Designing a nanobody against the thioesterase PaaI

A phenylalanine ring lies on the face of a beta sheet, with valines and charged side chains nearby and a loop at one edge. This is our site on the acyl-coenzyme A thioesterase PaaI from Sporomusaceae, and our binder is a nanobody. Every structure and outcome here is computed rather than measured, and may be mistaken.

The target: MINEFRLVKGHLENPFVDLLEMKIVEVGEGKATLTMPVAANKHTNLYNTAHGGSLASLADTVMGVACATTGKKVVTLDMNLNFIRPATPPETLSAFGRVIHNGNHTLVAETDIVDSMGNLILKARATFFVVGTFSAASEAIE

The starting nanobody: EVQLVESGGGLVQAGGSLRLSCVASGILSDYGAQAWYRQPPGNERDWVATILITLTYYADSVKGRFTVSRDNAKNTLYLQMNSLEPEDTATYYCWDVYSRIWGQGTLVTVSS

Predicted starting complex, target first:
């Protein structure tokens, strides 16, 4: 079934993703690329750099979307992050997520988040627990 | 092992054009994420342009004059440089975002 885009698009249509202005660039075959702006009055900490929580949210989301492209519904079990370089507004971040282990009960995914110049901002790895699968009929209608 | 090889540099008169190429070998990023940097003589390496899959970004000094592109089938990154100025004289490097590997560079000299 080649309707992965509709499945993950529906998976991304939620208030939290909209709140942080994340957008899909590309999805498929255990991979996802999302963008998120760094806006001064939305995404930043007290030092006017991207808030660690906003970066963590982008990391979790892109890895979760990558997992969803395998047809599995997942929840995050754990996530380990390394914050490498601050991102200062105005900026647009790109997150590259990929599944590195696609098991029946757990998935493991990784992501790199980079700025518009390609500098590494964050690297993460997470384990996800399978809680179901997407039905082609129920999800593909979107 | 990943290797990046730039080509297409040379001497060009102000107002002219050049197209730089960067051919990648080995297992490069599947994300198609590369950048061009340049190092003017006696100066630090400056960012020029980035391509991240379909997204392109440019330094203000080159916006409208330079175009970055990629041919995924040839695993080749391009930089089309138009309306060249003497201030564009530099060694140009390609850089793979994911692997953090630099090319060896290609010299561009723009004469007045």

Numbering runs sequentially along each chain, following no antibody scheme. Replacements are always in the binder, and each round starts from the best design so far, the incumbent.

We begin with Ile53Phe and Tyr98Leu. In CDR2, Ile53 rests against target Glu26 and Phe96; in CDR3, Tyr98 lies against target Arg98 and Asp112, hydrogen bonding to the arginine. Can this variant out-bind the start? Yes, by a wide predicted margin, and it becomes the incumbent. Phe53 spreads over target Val25, Glu26 and Thr33, while Leu98 meets Phe96 and Asp112. Better nonpolar coverage of the sheet plausibly outweighs the lost hydrogen bond, though neither replacement can claim sole credit.

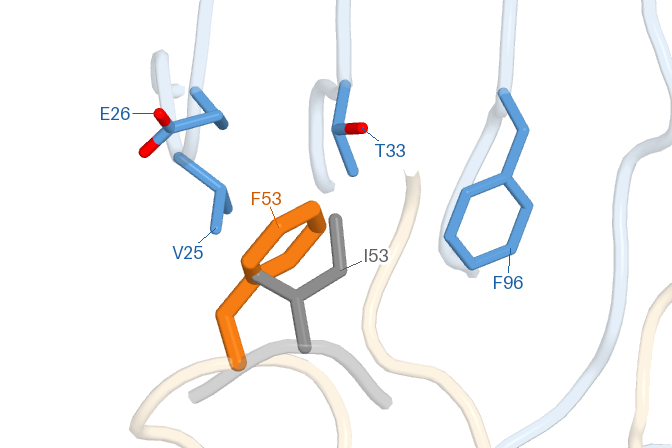
Ile53Phe beside target Val25, Glu26, Thr33 and Phe96, with the old side chain gray, the new one orange and target residues blue. Throughout, dashed lines are the polar contacts of just the one model drawn; the text goes by what most predictions agree on, which may be fewer bonds.

Ala33 in CDR1 touches target Phe96, and Thr54 in CDR2 has no lasting contact. If you tried Ala33Val with Thr54His, what would you anticipate? A predicted decline, so the incumbent stays. Val33 keeps the ring contact, His54 grazes target Val25, and binder Arg100 comes near the like charge of target Lys123. These shifts do not clearly explain the loss.

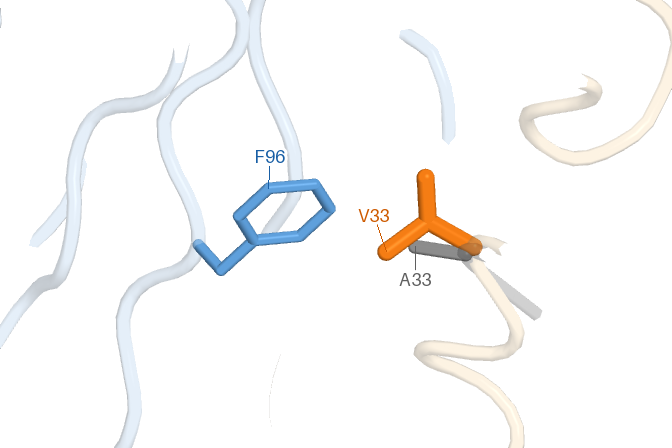
Ala33Val beside target Phe96.

Leu52 in CDR2 and Leu98 both press on target Phe96, and Leu98 also touches Asp112. Do Leu52Gly and Leu98Ser make this a better binder? No, the prediction is for a far worse one. No reliable pose emerges, probably because glycine and serine strip nonpolar cover from the ring.

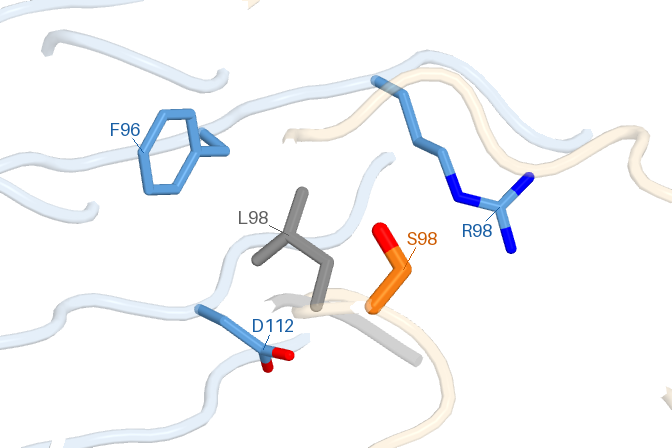
Leu98Ser overlaid on the incumbent's pose, near target Phe96, Arg98 and Asp112.

Now take Tyr31Gln, Tyr57Ser and Val97Ile. Tyr31 in CDR1 lies against target Lys31 and Phe96 and hydrogen bonds to the Gly97 backbone. Tyr57 in CDR2 covers target Ser116, and Val97 in CDR3 meets target Val114 and Gly118. Is predicted binding lower or higher afterward? Much lower. Gln31 keeps its packing and bonds instead to target Thr33 and the Ala32 backbone, but Ser57 hardly reaches Ser116 and Ile97 meets only Gly118. Thinner contact around the loop may be the cost.

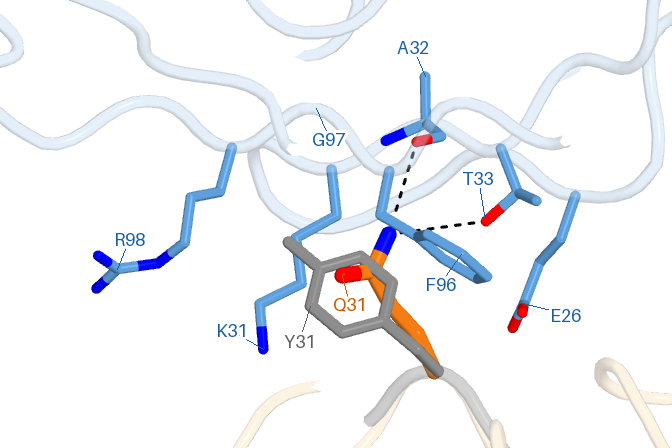
Tyr31Gln among target Lys31, Ala32, Thr33, Phe96 and Gly97.

Return to Tyr31, beside target Lys31 and Phe96, and Val97, over target Val114 and Gly118. Suppose someone claims that Tyr31Lys with Val97Tyr would impair recognition. True? True, and severely, in the prediction. The variant cannot be placed with confidence. The new lysine may repel the target's lysine, and tyrosine may be too bulky against the loop.

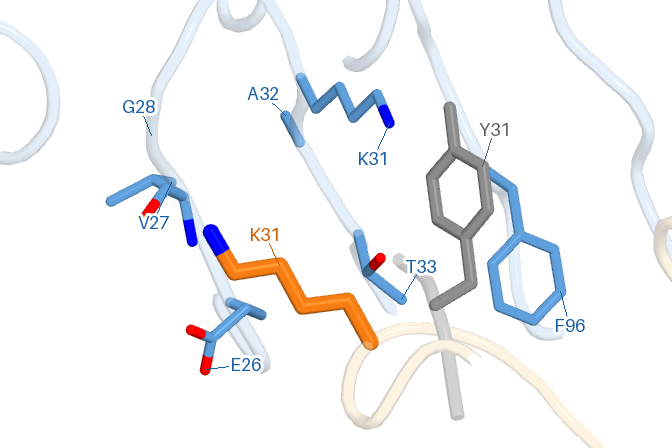
Tyr31Lys overlaid on the incumbent's pose, near target Glu26, Lys31 and Phe96.

Binder Tyr31, Ala33 and Leu52 all touch target Phe96. Can a variant with Tyr31Val, Ala33Val and Leu52Ile out-bind the incumbent? Yes, the prediction says it can, and all three are carried forward. Val31 has no consistent contact, Val33 stays on Phe96, and Ile52 touches both that ring and target Ser94. Branched side chains may fit the ring more snugly, and the tyrosine's contacts appear dispensable. Notice that Ala33Val also featured in a losing pair, so its company matters.

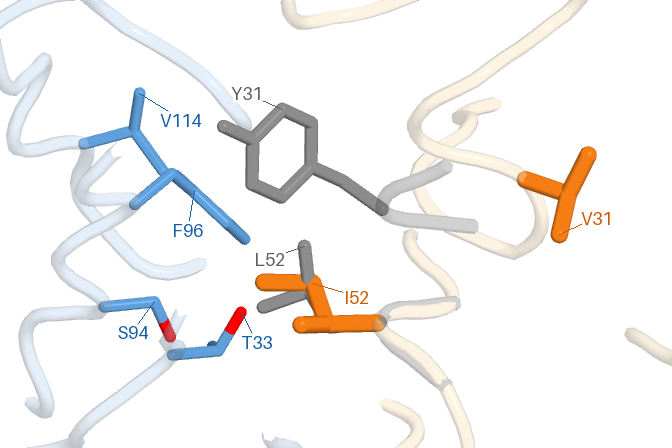
Tyr31Val and Leu52Ile near target Thr33, Ser94, Phe96 and Val114, with the earlier binder overlaid on the variant's pose.

Ser29 in CDR1 makes a backbone hydrogen bond with target Lys31, and Leu98 leans on target Phe96. What would you expect from Ser29Ile with Leu98Ala? A steep predicted decline. No convincing complex forms. Alanine probably cannot reach the ring as leucine does, though Ile29 may share the blame.

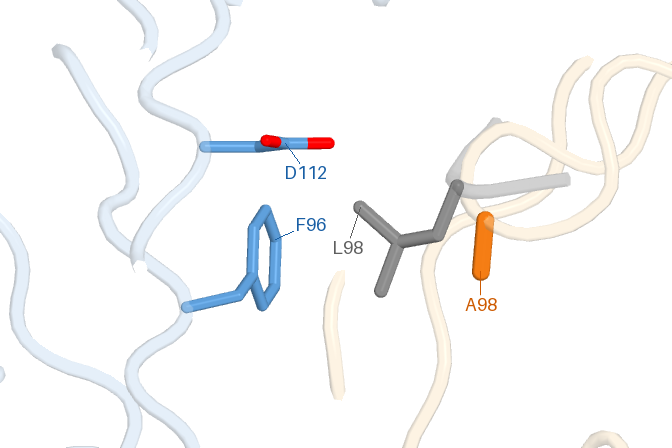
Leu98Ala overlaid on the incumbent's pose, near target Phe96 and Asp112.

In CDR2, Thr50 hydrogen bonds to the backbone of target Ser116, and Tyr57 lies against that same serine. Do Thr50Ser and Tyr57Met improve the binder? No, it is predicted to be much worse. Its placement becomes uncertain. Serine keeps a hydroxyl and methionine is still nonpolar, so perhaps the loop needs the firmer shapes of a branched side chain and a ring.

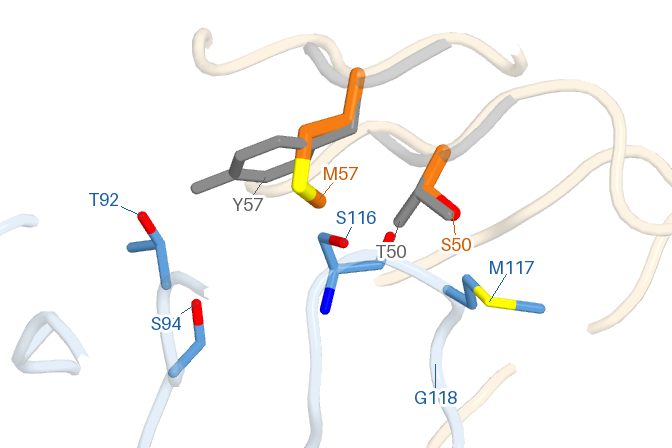
Thr50Ser and Tyr57Met overlaid on the incumbent's pose, near target Ser116, Met117 and Gly118.

Along CDR2, Ile52 touches target Ser94 and Phe96, Phe53 covers target Val25, Glu26 and Thr33, and Leu55 meets Val25. Does predicted binding fall or rise after Ile52Lys, Phe53Gly and Leu55Ile? It falls sharply. There is no trustworthy pose to inspect, but putting a charge beside Phe96 while deleting a binder ring would likely dismantle the nonpolar patch.

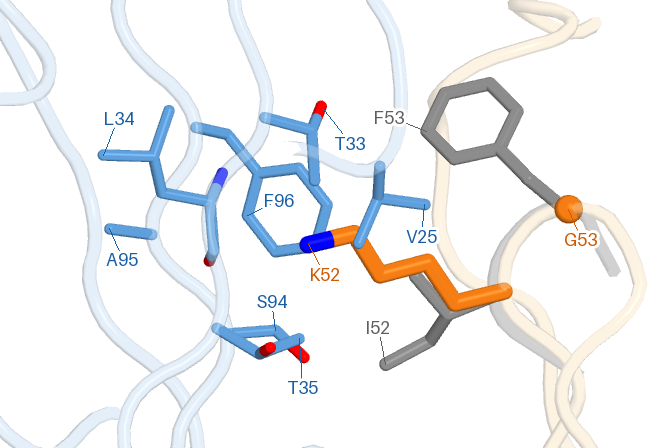
Ile52Lys and Phe53Gly overlaid on the incumbent's pose, near target Val25, Thr33, Ser94 and Phe96.

Ser29 has its backbone bond with target Lys31, while Thr54 holds nothing steadily. Is it true that Ser29Ala with Thr54Gly would impair recognition? It is, and the predicted loss is large. Ala29 keeps the bond and Gly54 stays free; elsewhere, Phe53 gains contact with target Phe96 and binder Asp30 loses its salt bridge to Lys31. Glycine may loosen CDR2, but the contacts leave the cause unsettled.

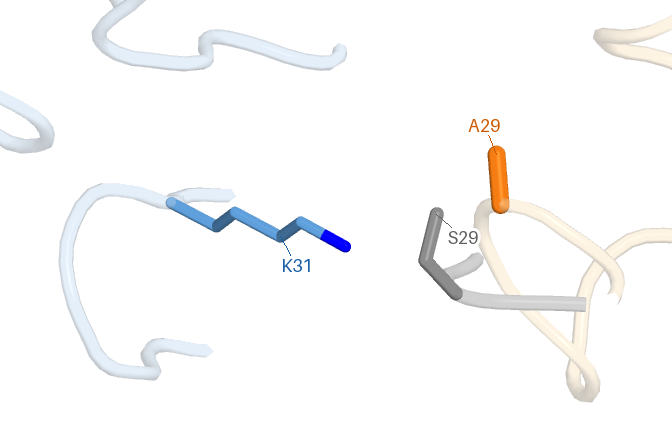
Ser29Ala beside target Lys31.

In the incumbent, Asp30 of CDR1 still pairs with target Lys31, and Val97 sits on target Val114 and Gly118. Can Asp30Thr with Val97Ile out-bind it? Yes, as modelled, and this pair joins the incumbent. Thr30 only brushes the lysine, while Ile97 holds both Val114 and Gly118. An exposed salt bridge is often worth little, and isoleucine may fill the space better, although the two effects cannot be separated.

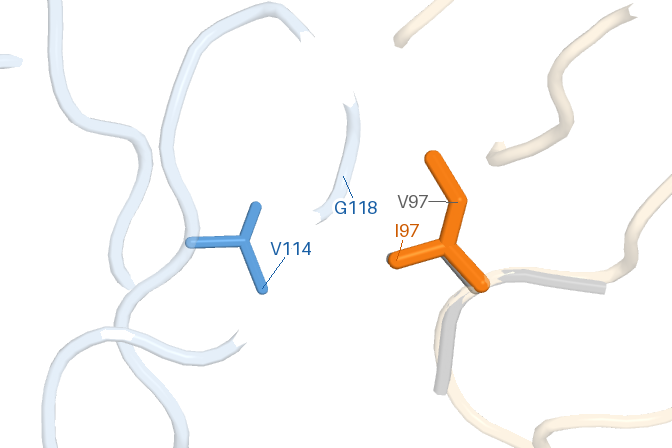
Val97Ile beside target Val114 and Gly118.

Val33 rests on target Phe96, and Phe53 on target Val25, Glu26 and Thr33. If you tried Val33Tyr with Phe53Asp, what would you anticipate? A large decline in predicted binding. The model finds no dependable arrangement. Aspartate would bring a negative charge toward Glu26, and tyrosine could crowd Phe96.

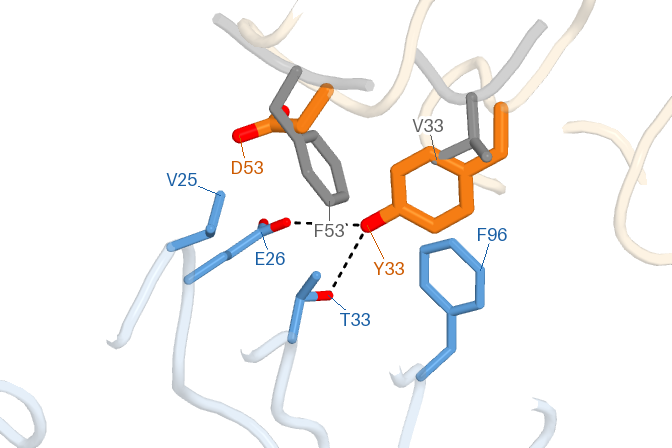
Phe53Asp and Val33Tyr overlaid on the incumbent's pose, near target Val25, Glu26, Thr33 and Phe96.

Ser29 bonds through its backbone with target Lys31, and Trp95 in CDR3 just skims target Gly118. Do Ser29Arg and Trp95Tyr make a better binder? No, it is predicted to be about the same, and the incumbent stays. Arg29 now lies against target Arg98, where added contact may offset charge repulsion. Tyr95 skims Gly118 as tryptophan did.

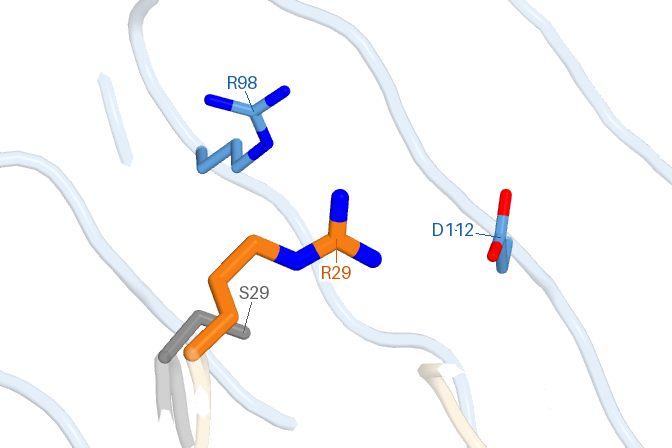
Ser29Arg near target Arg98 and Asp112.

Consider Leu55Ser, Tyr57Leu and Arg100Trp. Leu55 touches target Val25, Tyr57 covers target Ser116, and Arg100 in CDR3 forms a salt bridge with target Asp112, close to Lys123. Is modelled binding lower or higher? Far lower. No pose is credible, perhaps because nonpolar contact, a ring and a charge pair all disappear together.

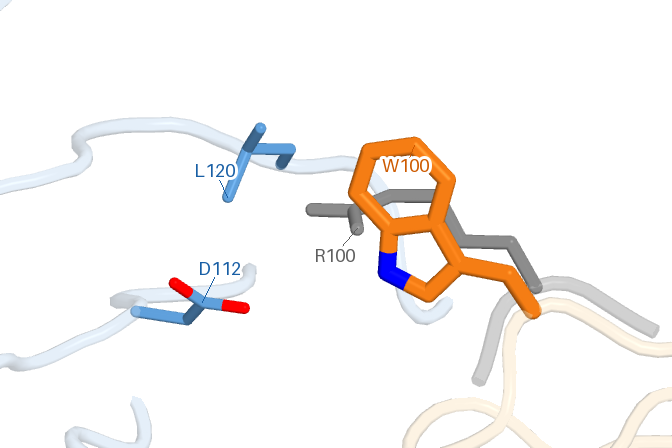
Arg100Trp overlaid on the incumbent's pose, near target Asp112 and Leu120.

Ala35, at the end of CDR1, lightly touches target Met117, and Ile52 sits on target Phe96. Would Ala35Gln with Ile52Leu impair recognition? Yes, greatly, by prediction. The complex no longer settles into a clear pose. Since earlier incumbents accommodated Leu52, suspicion falls on glutamine, which may be too long and polar beside Met117.

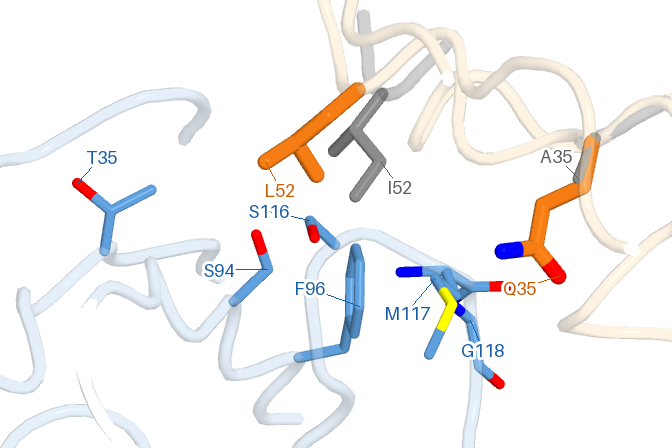
Ile52Leu and Ala35Gln overlaid on the incumbent's pose, near target Ser94, Phe96 and Met117.

With Ala35 grazing target Met117 and Leu98 against target Phe96, can Ala35Gly with Leu98Arg out-bind the incumbent? No, its predicted binding falls far short. Gly35 loses touch with the target. The new arginine keeps the ring contact and pairs with target Asp112, but approaches the target's own Arg98. Meanwhile binder Arg100 leaves Asp112 and Lys123 for the Gly118 backbone. One salt bridge seems merely to displace another while adding repulsion.

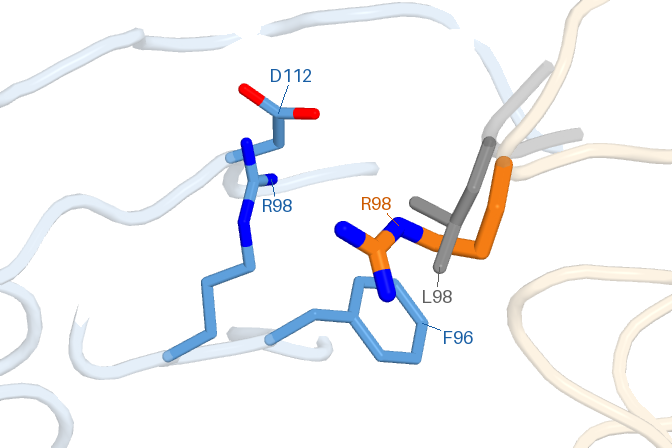
Leu98Arg among target Phe96, Arg98 and Asp112.

The best design overall is therefore the incumbent carrying Asp30Thr, Tyr31Val, Ala33Val, Leu52Ile, Ile53Phe, Val97Ile and Tyr98Leu. It has a confidently modelled interface and is predicted to bind far better than the start.

Its sequence: EVQLVESGGGLVQAGGSLRLSCVASGILSTVGVQAWYRQPPGNERDWVATIIFTLTYYADSVKGRFTVSRDNAKNTLYLQMNSLEPEDTATYYCWDILSRIWGQGTLVTVSS

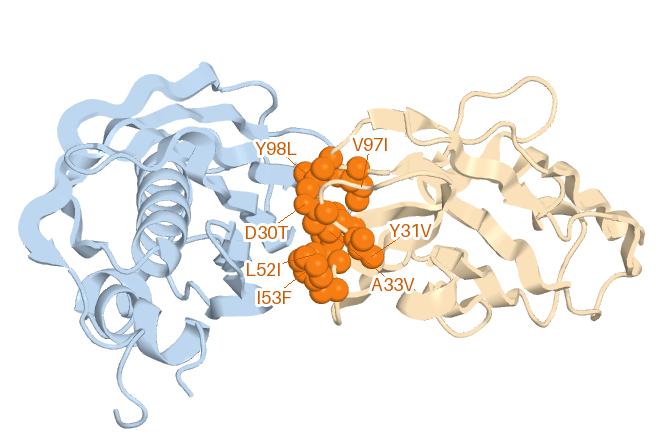
The whole final complex, with the target pale blue, the binder pale orange and side chains that differ from the start as orange spheres.

So what does this target want? The predictions favor medium nonpolar side chains around its Phe96, supplied by binder Val33, Ile52 and Leu98. They favor an aromatic ring at binder position 53 over target Val25, Glu26 and Thr33, with Leu55 alongside, and isoleucine at 97 over target Val114 and Gly118.

At the target's loop, the favored design keeps Thr50 and Tyr57 on Ser116, and framework Tyr37 and Trp47, never varied, on Met117. Binder Arg100 pairs with target Asp112, whereas the salt bridge to target Lys31 appears expendable.

Because replacements always came in groups, the warnings are inferences. The predictions argue against tiny or charged side chains at binder positions 52, 53 and 98, against tyrosine at 33 or 97, and against giving up Tyr57, Thr54 or Ala35. Above all, they favor a close nonpolar fit around the target's phenylalanine.